User: My target is the ATP synthase epsilon chain from Desulfurella, or possibly one domain of it, and my binder is an antibody Fv.

Target sequence: MEKINCTIVTPEKLIVSKEVDQVIAPGIVGEFGVLPNHVPFISILDVGVVKLFYDNLQDKYVVAGGYLEFDNNVANILCDEVFTKDNVTKEEANKALSELESKLNEEKPNTSEYENINKDLLKYKYILNVLFEGEK

Starting design: VH: QVQLVQSGAEVKKPGASVKVSCKAFGYTFTDSAIHWVRQAPGQGLEWVGWIIPEAGLTRYAQKFQGRVTMTRDTSISTAYMELSRLRSDDTAVYYCARAFKLNGRYVFDYWGQGTMVTVSS VL: DIQMTQSPSSVSASVGDRVTIACQASQSIGTKLNWYQQRPGKAPQLLIYKASTLHSGVPSRFSGSGSGTDFTLTINSLQPEDFATYYCQQIESAQVTFGGGTKLEIK

Modelled complex:
Amino acid sequence: MEKINCTIVTPEKLIVSKEVDQVIAPGIVGEFGVLPNHVPFISILDVGVVKLFYDNLQDKYVVAGGYLEFDNNVANILCDEVFTKDNVTKEEANKALSELESKLNEEKPNTSEYENINKDLLKYKYILNVLFEGEK
Amino acid sequence: QVQLVQSGAEVKKPGASVKVSCKAFGYTFTDSAIHWVRQAPGQGLEWVGWIIPEAGLTRYAQKFQGRVTMTRDTSISTAYMELSRLRSDDTAVYYCARAFKLNGRYVFDYWGQGTMVTVSS
Amino acid sequence: DIQMTQSPSSVSASVGDRVTIACQASQSIGTKLNWYQQRPGKAPQLLIYKASTLHSGVPSRFSGSGSGTDFTLTINSLQPEDFATYYCQQIESAQVTFGGGTKLEIK
């Protein structure tokens, strides 16, 4: 059964290297999927969730900005930020969300600063809802 | 203490290749990417690319694609940058720098001393 | 690609002066901006990260501000050792971009 060799990296380090059955990634125009033997391509990624499916399991990574490069059953995902349960806490995410909501209320809509704050808000909402859902 | 130590100055003719080394001390070499930055005399800083030592993964600035190769030897904690088909405008000081996540943001917190590469006929 | 534009390209000032250096990103980068100081003949050194946070050991006369696209580095009470070139920087997974630099000359 053919697999995809998937890596996720940041400007600092390797986050994961794994053989997978499918990659789901957050494209700028919508979520998209990659299966083995897909044609070569490069896609820009938006804030969202990368999902790695293998052996009837899945791993989820919250990503903020970056690219997916696919060729010859190798998927290289290059992200500006990648979040897992190991590198962010629920407390940190909640604190960041509260601070960003306060800053958003001070900003004028339809500015680039307002839209960047909204992207950061969305990032932390994904962190809380995807990585920490059901935790108390 | 974290330190990056680079190889010595090089003088090359146009068309040749140069390979600059960057040896890491005082941290786990495979934990952090090494970025390469160059600076022509009297000019600004120009990013060349990065290598992730753990996996040997690389990314190059488009300007250098096809002429630069970054490698590493994890057994001696050393990164390498090789630039081929040298031109006079490749004359520059070449720096390696460690990427590090400092309080949630990426920085180049430690830099090598720089390696002067002079390309002249 | 994100472009970083610094101004002025050079500035002359006297010891004790207040100097402000600007950096503008071609698109919003939030607070993902670093400042480096490069003294003549030396490698760059991290000065400020996250737009406004001083790196360990940096004198309090340095400060950074801004978010989005417009950022400033301010030096209060300029000292002789501040003769250097200052670079802003942003880092993404796909690329790293430096500003063109601002050379500070002390009269």

What is the site like?

Advisor: It consists mostly of strands and loops, with a helix alongside. It includes the target's V9 to L14 and L78 to E81 stretches, which mix hydrophobic side chains with acidic ones. Every structure and outcome here is computed by a predictive model, and none has been confirmed by experiment.

HC and LC mark the binder's heavy and light chains, and residues without a prefix belong to the target. Numbering runs sequentially along each chain. Each mutant is compared with the template, the best design so far.

User: What does HC A99→H do?

Advisor: It is expected to reduce affinity. The alanine, in CDR-H3, only grazes P11 and E12, and with histidine there is no reliable pose. The ring may be too large for the space. The starting design remains the template.

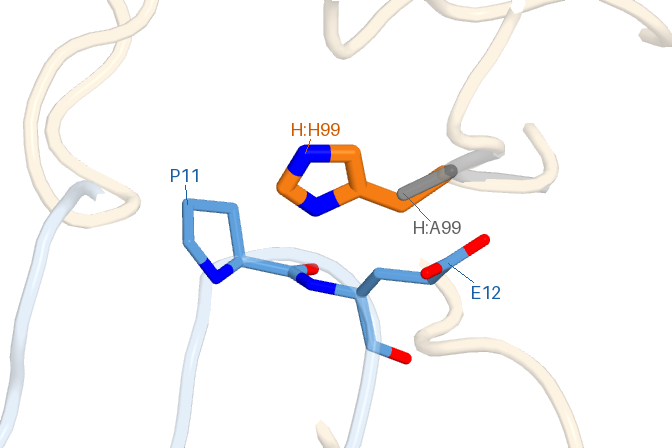
HC A99→H is laid onto the earlier pose near P11 and E12, with the old side chain gray, the new one orange and target residues blue. These views use one predicted model apiece and draw its polar contacts as dashes; some don't hold up in repeat predictions, and the text doesn't count them.

User: And LC S93→I?

Advisor: The modelled interface improves greatly. This CDR-L3 serine touches P11, L78 and C79, and hydrogen-bonds to D80 and the backbones of L78 and C79. Isoleucine gives up the side-chain hydrogen bonds, keeps the backbone bond to D80 and extends the packing to T10 and D80. Filling this partly hydrophobic patch seems worth more than the hydroxyl's bonds. Elsewhere, HC A55 gains contact with L14, while HC L57 leaves T7 and LC A94 leaves Y67. This mutant becomes the template.

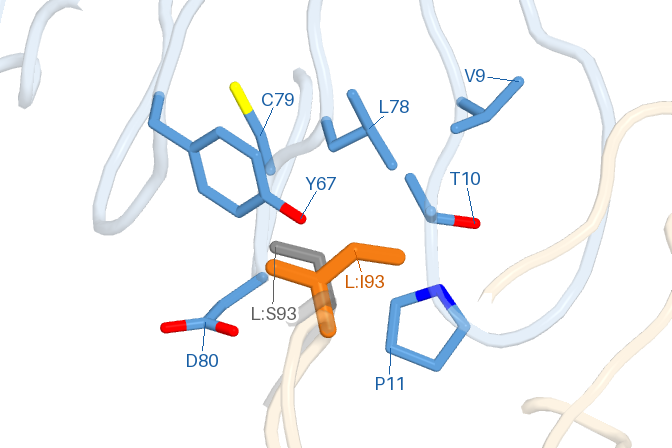
LC S93→I is shown among target residues including T10, P11, L78, C79 and D80.

User: How does HC L57→Y + HC Y106→M fare?

Advisor: The pair is expected to reduce affinity sharply. HC position 57, in CDR-H2, rests against V9 with either side chain. In CDR-H3, methionine retains the tyrosine's packing with P11 and E12 but loses T10 and D80, including a hydrogen bond to the D80 backbone. Also, LC I91 loses P11, HC W50 gains it, and LC S28 meets E113. The CDR-H3 losses are a plausible cause, though this mutant cannot separate the two mutations.

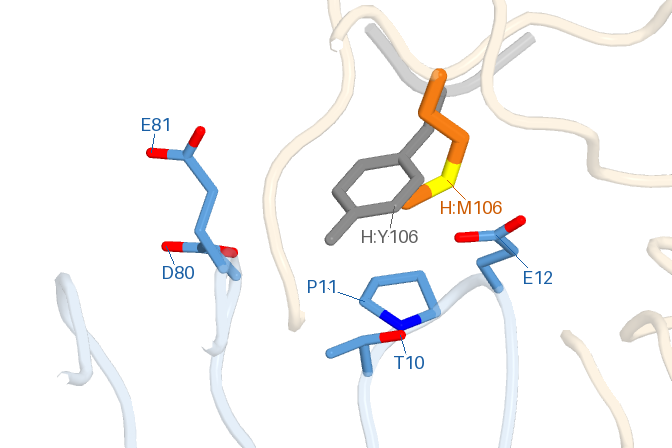
HC Y106→M is shown with target T10, P11, E12, D80 and E81.

User: What about HC K101→R?

Advisor: Predicted affinity is essentially unchanged. Either residue at this CDR-H3 position bonds to E12 through its own backbone. Arginine also touches N87 and hydrogen-bonds to its backbone, but this brings no evident benefit, so the template keeps lysine.

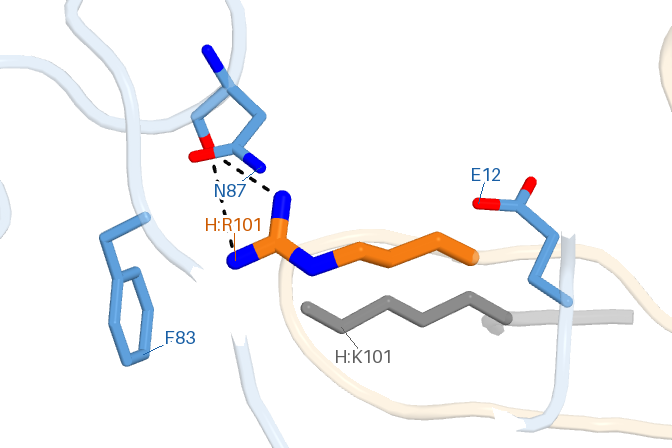
HC K101→R appears with target E12, F83 and N87.

User: What happens with HC Y106→F?

Advisor: The modelled interface deteriorates severely. Phenylalanine still lies against T10, P11 and E12, but loses both the packing with D80 and the hydrogen bond to its backbone. Since only the hydroxyl is removed, that group appears to be an important anchor. This also fits the methionine mutant, which lacks the same bond.

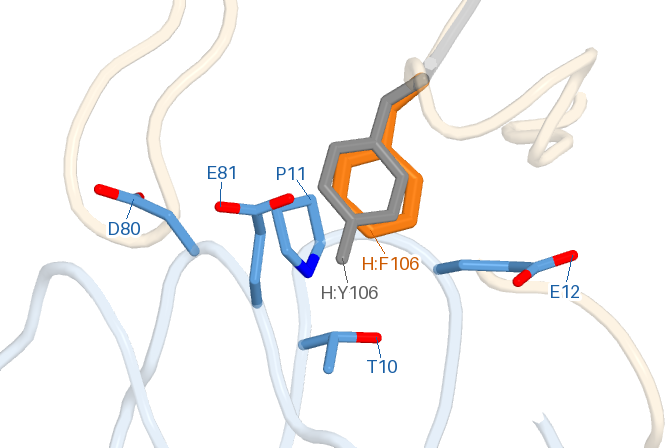
HC Y106→F is drawn beside target T10, P11, E12, D80 and E81.

User: And HC A55→F?

Advisor: A large reduction in affinity is expected. The CDR-H2 alanine touches L14, and phenylalanine reaches both L14 and S17. However, HC I52 loses L14 and HC Y106 no longer packs against D80. The bulky ring may make its contacts at the cost of its neighbors' fit.

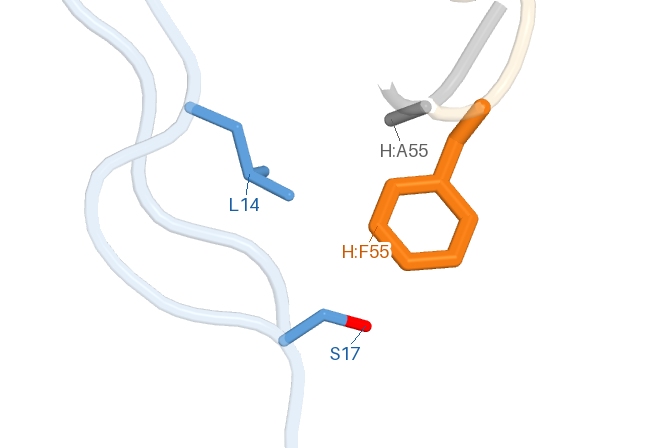
HC A55→F is shown with target L14 and S17.

User: What is the effect of LC E92→D?

Advisor: The modelled interface deteriorates. The CDR-L3 glutamate puts a negative charge near D80, and aspartate does the same. Shortening the side chain leaves the likely repulsion in place, though the contacts do not explain why it fares worse.

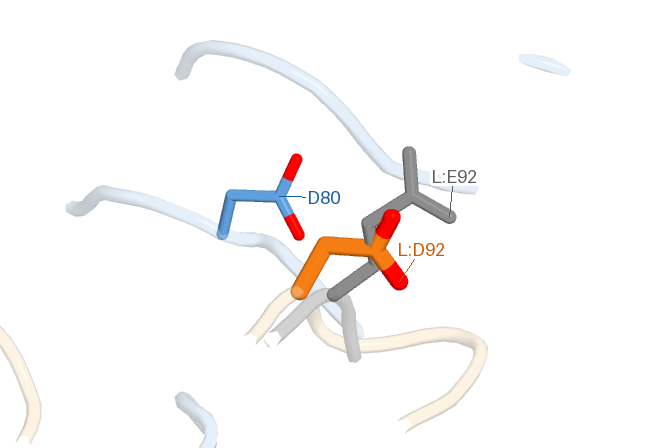
LC E92→D appears beside target D80.

User: How about HC I52→H + LC I93→F?

Advisor: Together they are expected to reduce affinity greatly. In the template, HC I52 in CDR-H2 sits against V9, K13 and L14, while LC I93 covers T10, P11 and L78 through D80. The mutant cannot be placed with confidence. Rings may fit poorly where branched aliphatic chains sat, but neither mutation can be blamed individually.

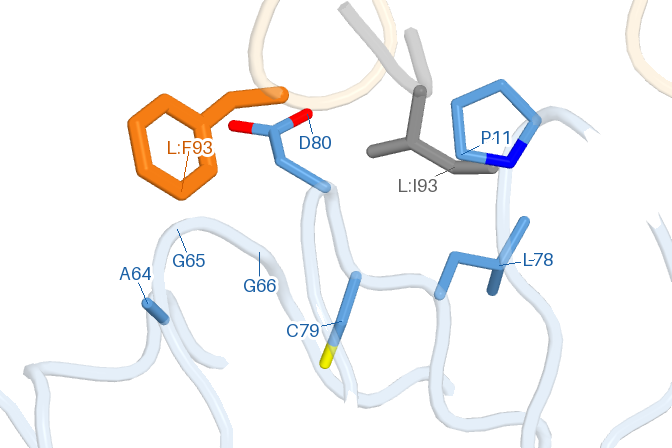
LC I93→F is laid onto the earlier pose among target P11, A64 to G66 and L78 to D80.

User: What does HC A33→H give?

Advisor: It gives a steep deterioration of the modelled interface. This CDR-H1 alanine nestles against E12, and their backbones share a hydrogen bond. Histidine yields no trustworthy pose, which suggests that such a close approach leaves little room for a larger side chain.

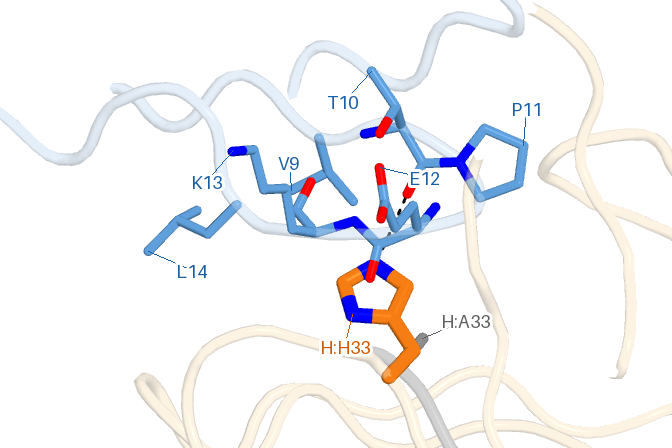
HC A33→H is shown with the target stretch from V9 to L14.

User: And HC H35→Q + HC I52→P?

Advisor: This combination is expected to reduce affinity substantially. HC H35, in CDR-H1, hydrogen-bonds to the P11 backbone in the template, and HC I52 contacts V9, K13 and L14. The mutant's placement is too uncertain to assign contacts. Glutamine might miss the bond's geometry, proline might distort CDR-H2, or both.

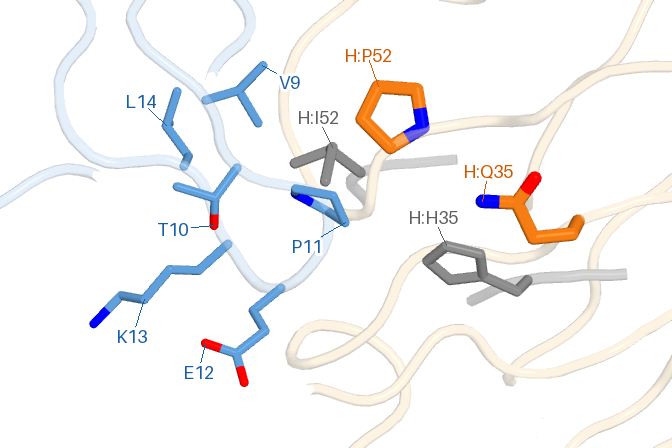
HC H35→Q + HC I52→P is drawn with target V9 through L14.

User: What about HC A99→G?

Advisor: Here the modelled interface deteriorates. Like alanine, glycine only brushes P11 and E12, and HC K101 gains packing with E12, so the contacts do not account for the result. Glycine may loosen the base of CDR-H3. Given the histidine result, alanine seems a suitable size here.

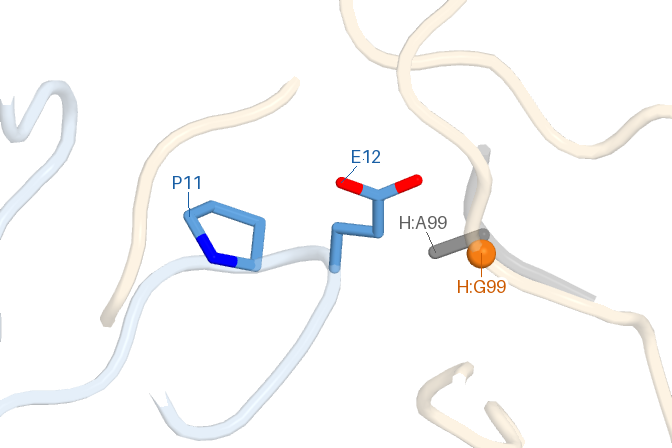
HC A99→G appears near target P11 and E12.

User: How does LC E92→L fare?

Advisor: It is expected to enhance affinity. Leucine removes the negative charge near D80 and packs against that residue, although HC Y106 loses its own packing there. Relief of repulsion is a likely reason, consistent with leucine outranking both acidic residues. The template now carries LC L92 alongside LC I93.

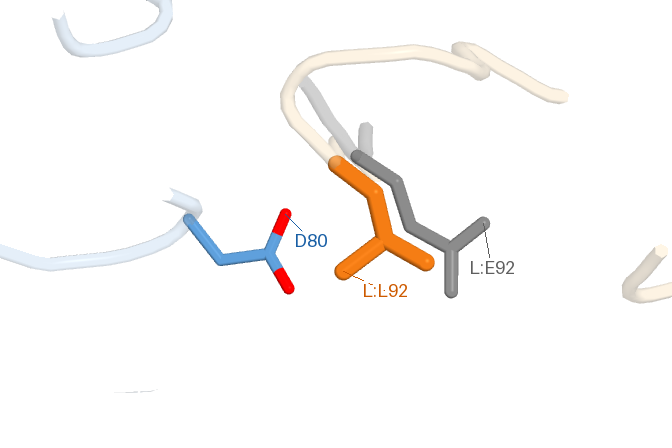
LC E92→L is shown beside target D80.

User: What happens with HC H35→D + HC I52→S?

Advisor: The modelled interface deteriorates drastically, and no dependable pose emerges. Aspartate cannot ordinarily donate a hydrogen bond to the P11 backbone as histidine can, and serine offers little hydrophobic surface to V9, K13 and L14. Either change could be responsible.

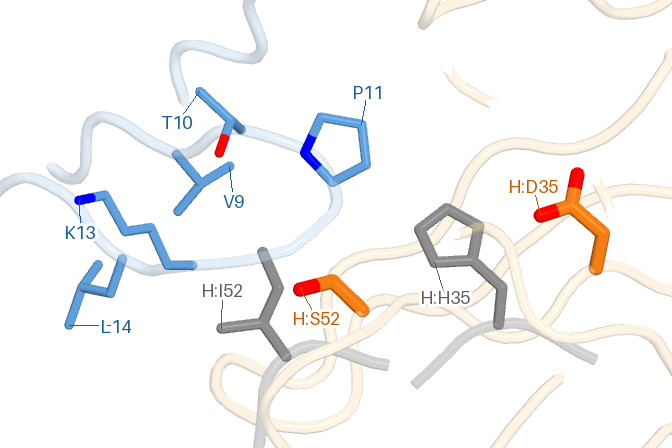
HC H35→D + HC I52→S is drawn with target V9, T10, P11, K13 and L14.

User: And HC S32→Y + HC A55→V?

Advisor: With this pair, the modelled interface improves. In the current template, the CDR-H1 serine hardly reaches E12 and the CDR-H2 alanine only skims L14. Tyrosine and valine pack against those respective residues. HC W50 also gains packing with V9, HC L57 with N76 and HC K101 with E12, while LC S28 loses its packing with N116. Valine may fill space without the crowding suspected for phenylalanine, but neither mutation is tested alone. Both enter the template.

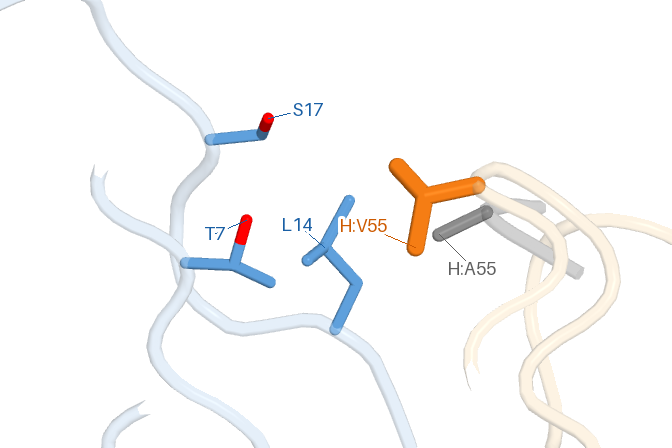
HC A55→V is shown with target T7, L14 and S17.

User: Which design ranks best overall?

Advisor: The one carrying HC S32→Y + HC A55→V + LC E92→L + LC S93→I, a set expected to enhance affinity greatly over the start.

Its sequence is: VH: QVQLVQSGAEVKKPGASVKVSCKAFGYTFTDYAIHWVRQAPGQGLEWVGWIIPEVGLTRYAQKFQGRVTMTRDTSISTAYMELSRLRSDDTAVYYCARAFKLNGRYVFDYWGQGTMVTVSS VL: DIQMTQSPSSVSASVGDRVTIACQASQSIGTKLNWYQQRPGKAPQLLIYKASTLHSGVPSRFSGSGSGTDFTLTINSLQPEDFATYYCQQILIAQVTFGGGTKLEIK

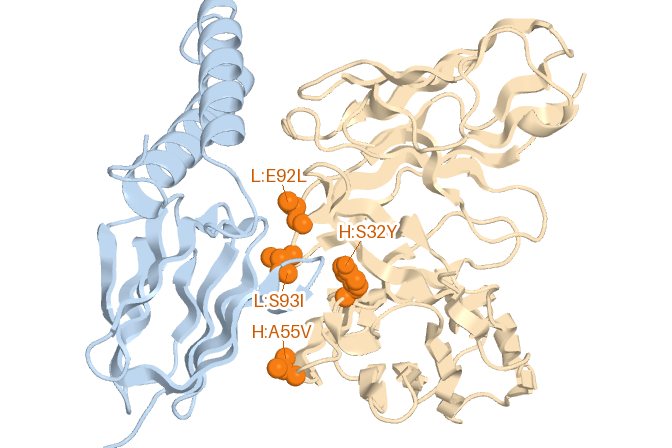
The whole final complex is shown with the target pale blue, the binder pale orange and the side chains that differ from the start as orange spheres.

User: So what does this target want from a binder?

Advisor: The predictions favor close packing along V9 to L14 and L78 to D80, secured by hydrogen bonds to the target's backbone. The clearest preferences are for branched, hydrophobic isoleucine at LC 93, tyrosine with its hydroxyl at HC 106, and uncharged leucine at LC 92. Tyrosine at HC 32 and valine at HC 55 are favored as a pair.

HC H35 and HC I52 look worth keeping, though they are changed only in combinations. The best model also retains salt bridges from HC R59 to E69 and from LC K32 to E81, which no mutant tests.

The predictions favor alanine at HC 33 and HC 99, and argue against histidine at either position, glycine at HC 99, a bulky ring at HC 55 and a negative charge beside the target's D80.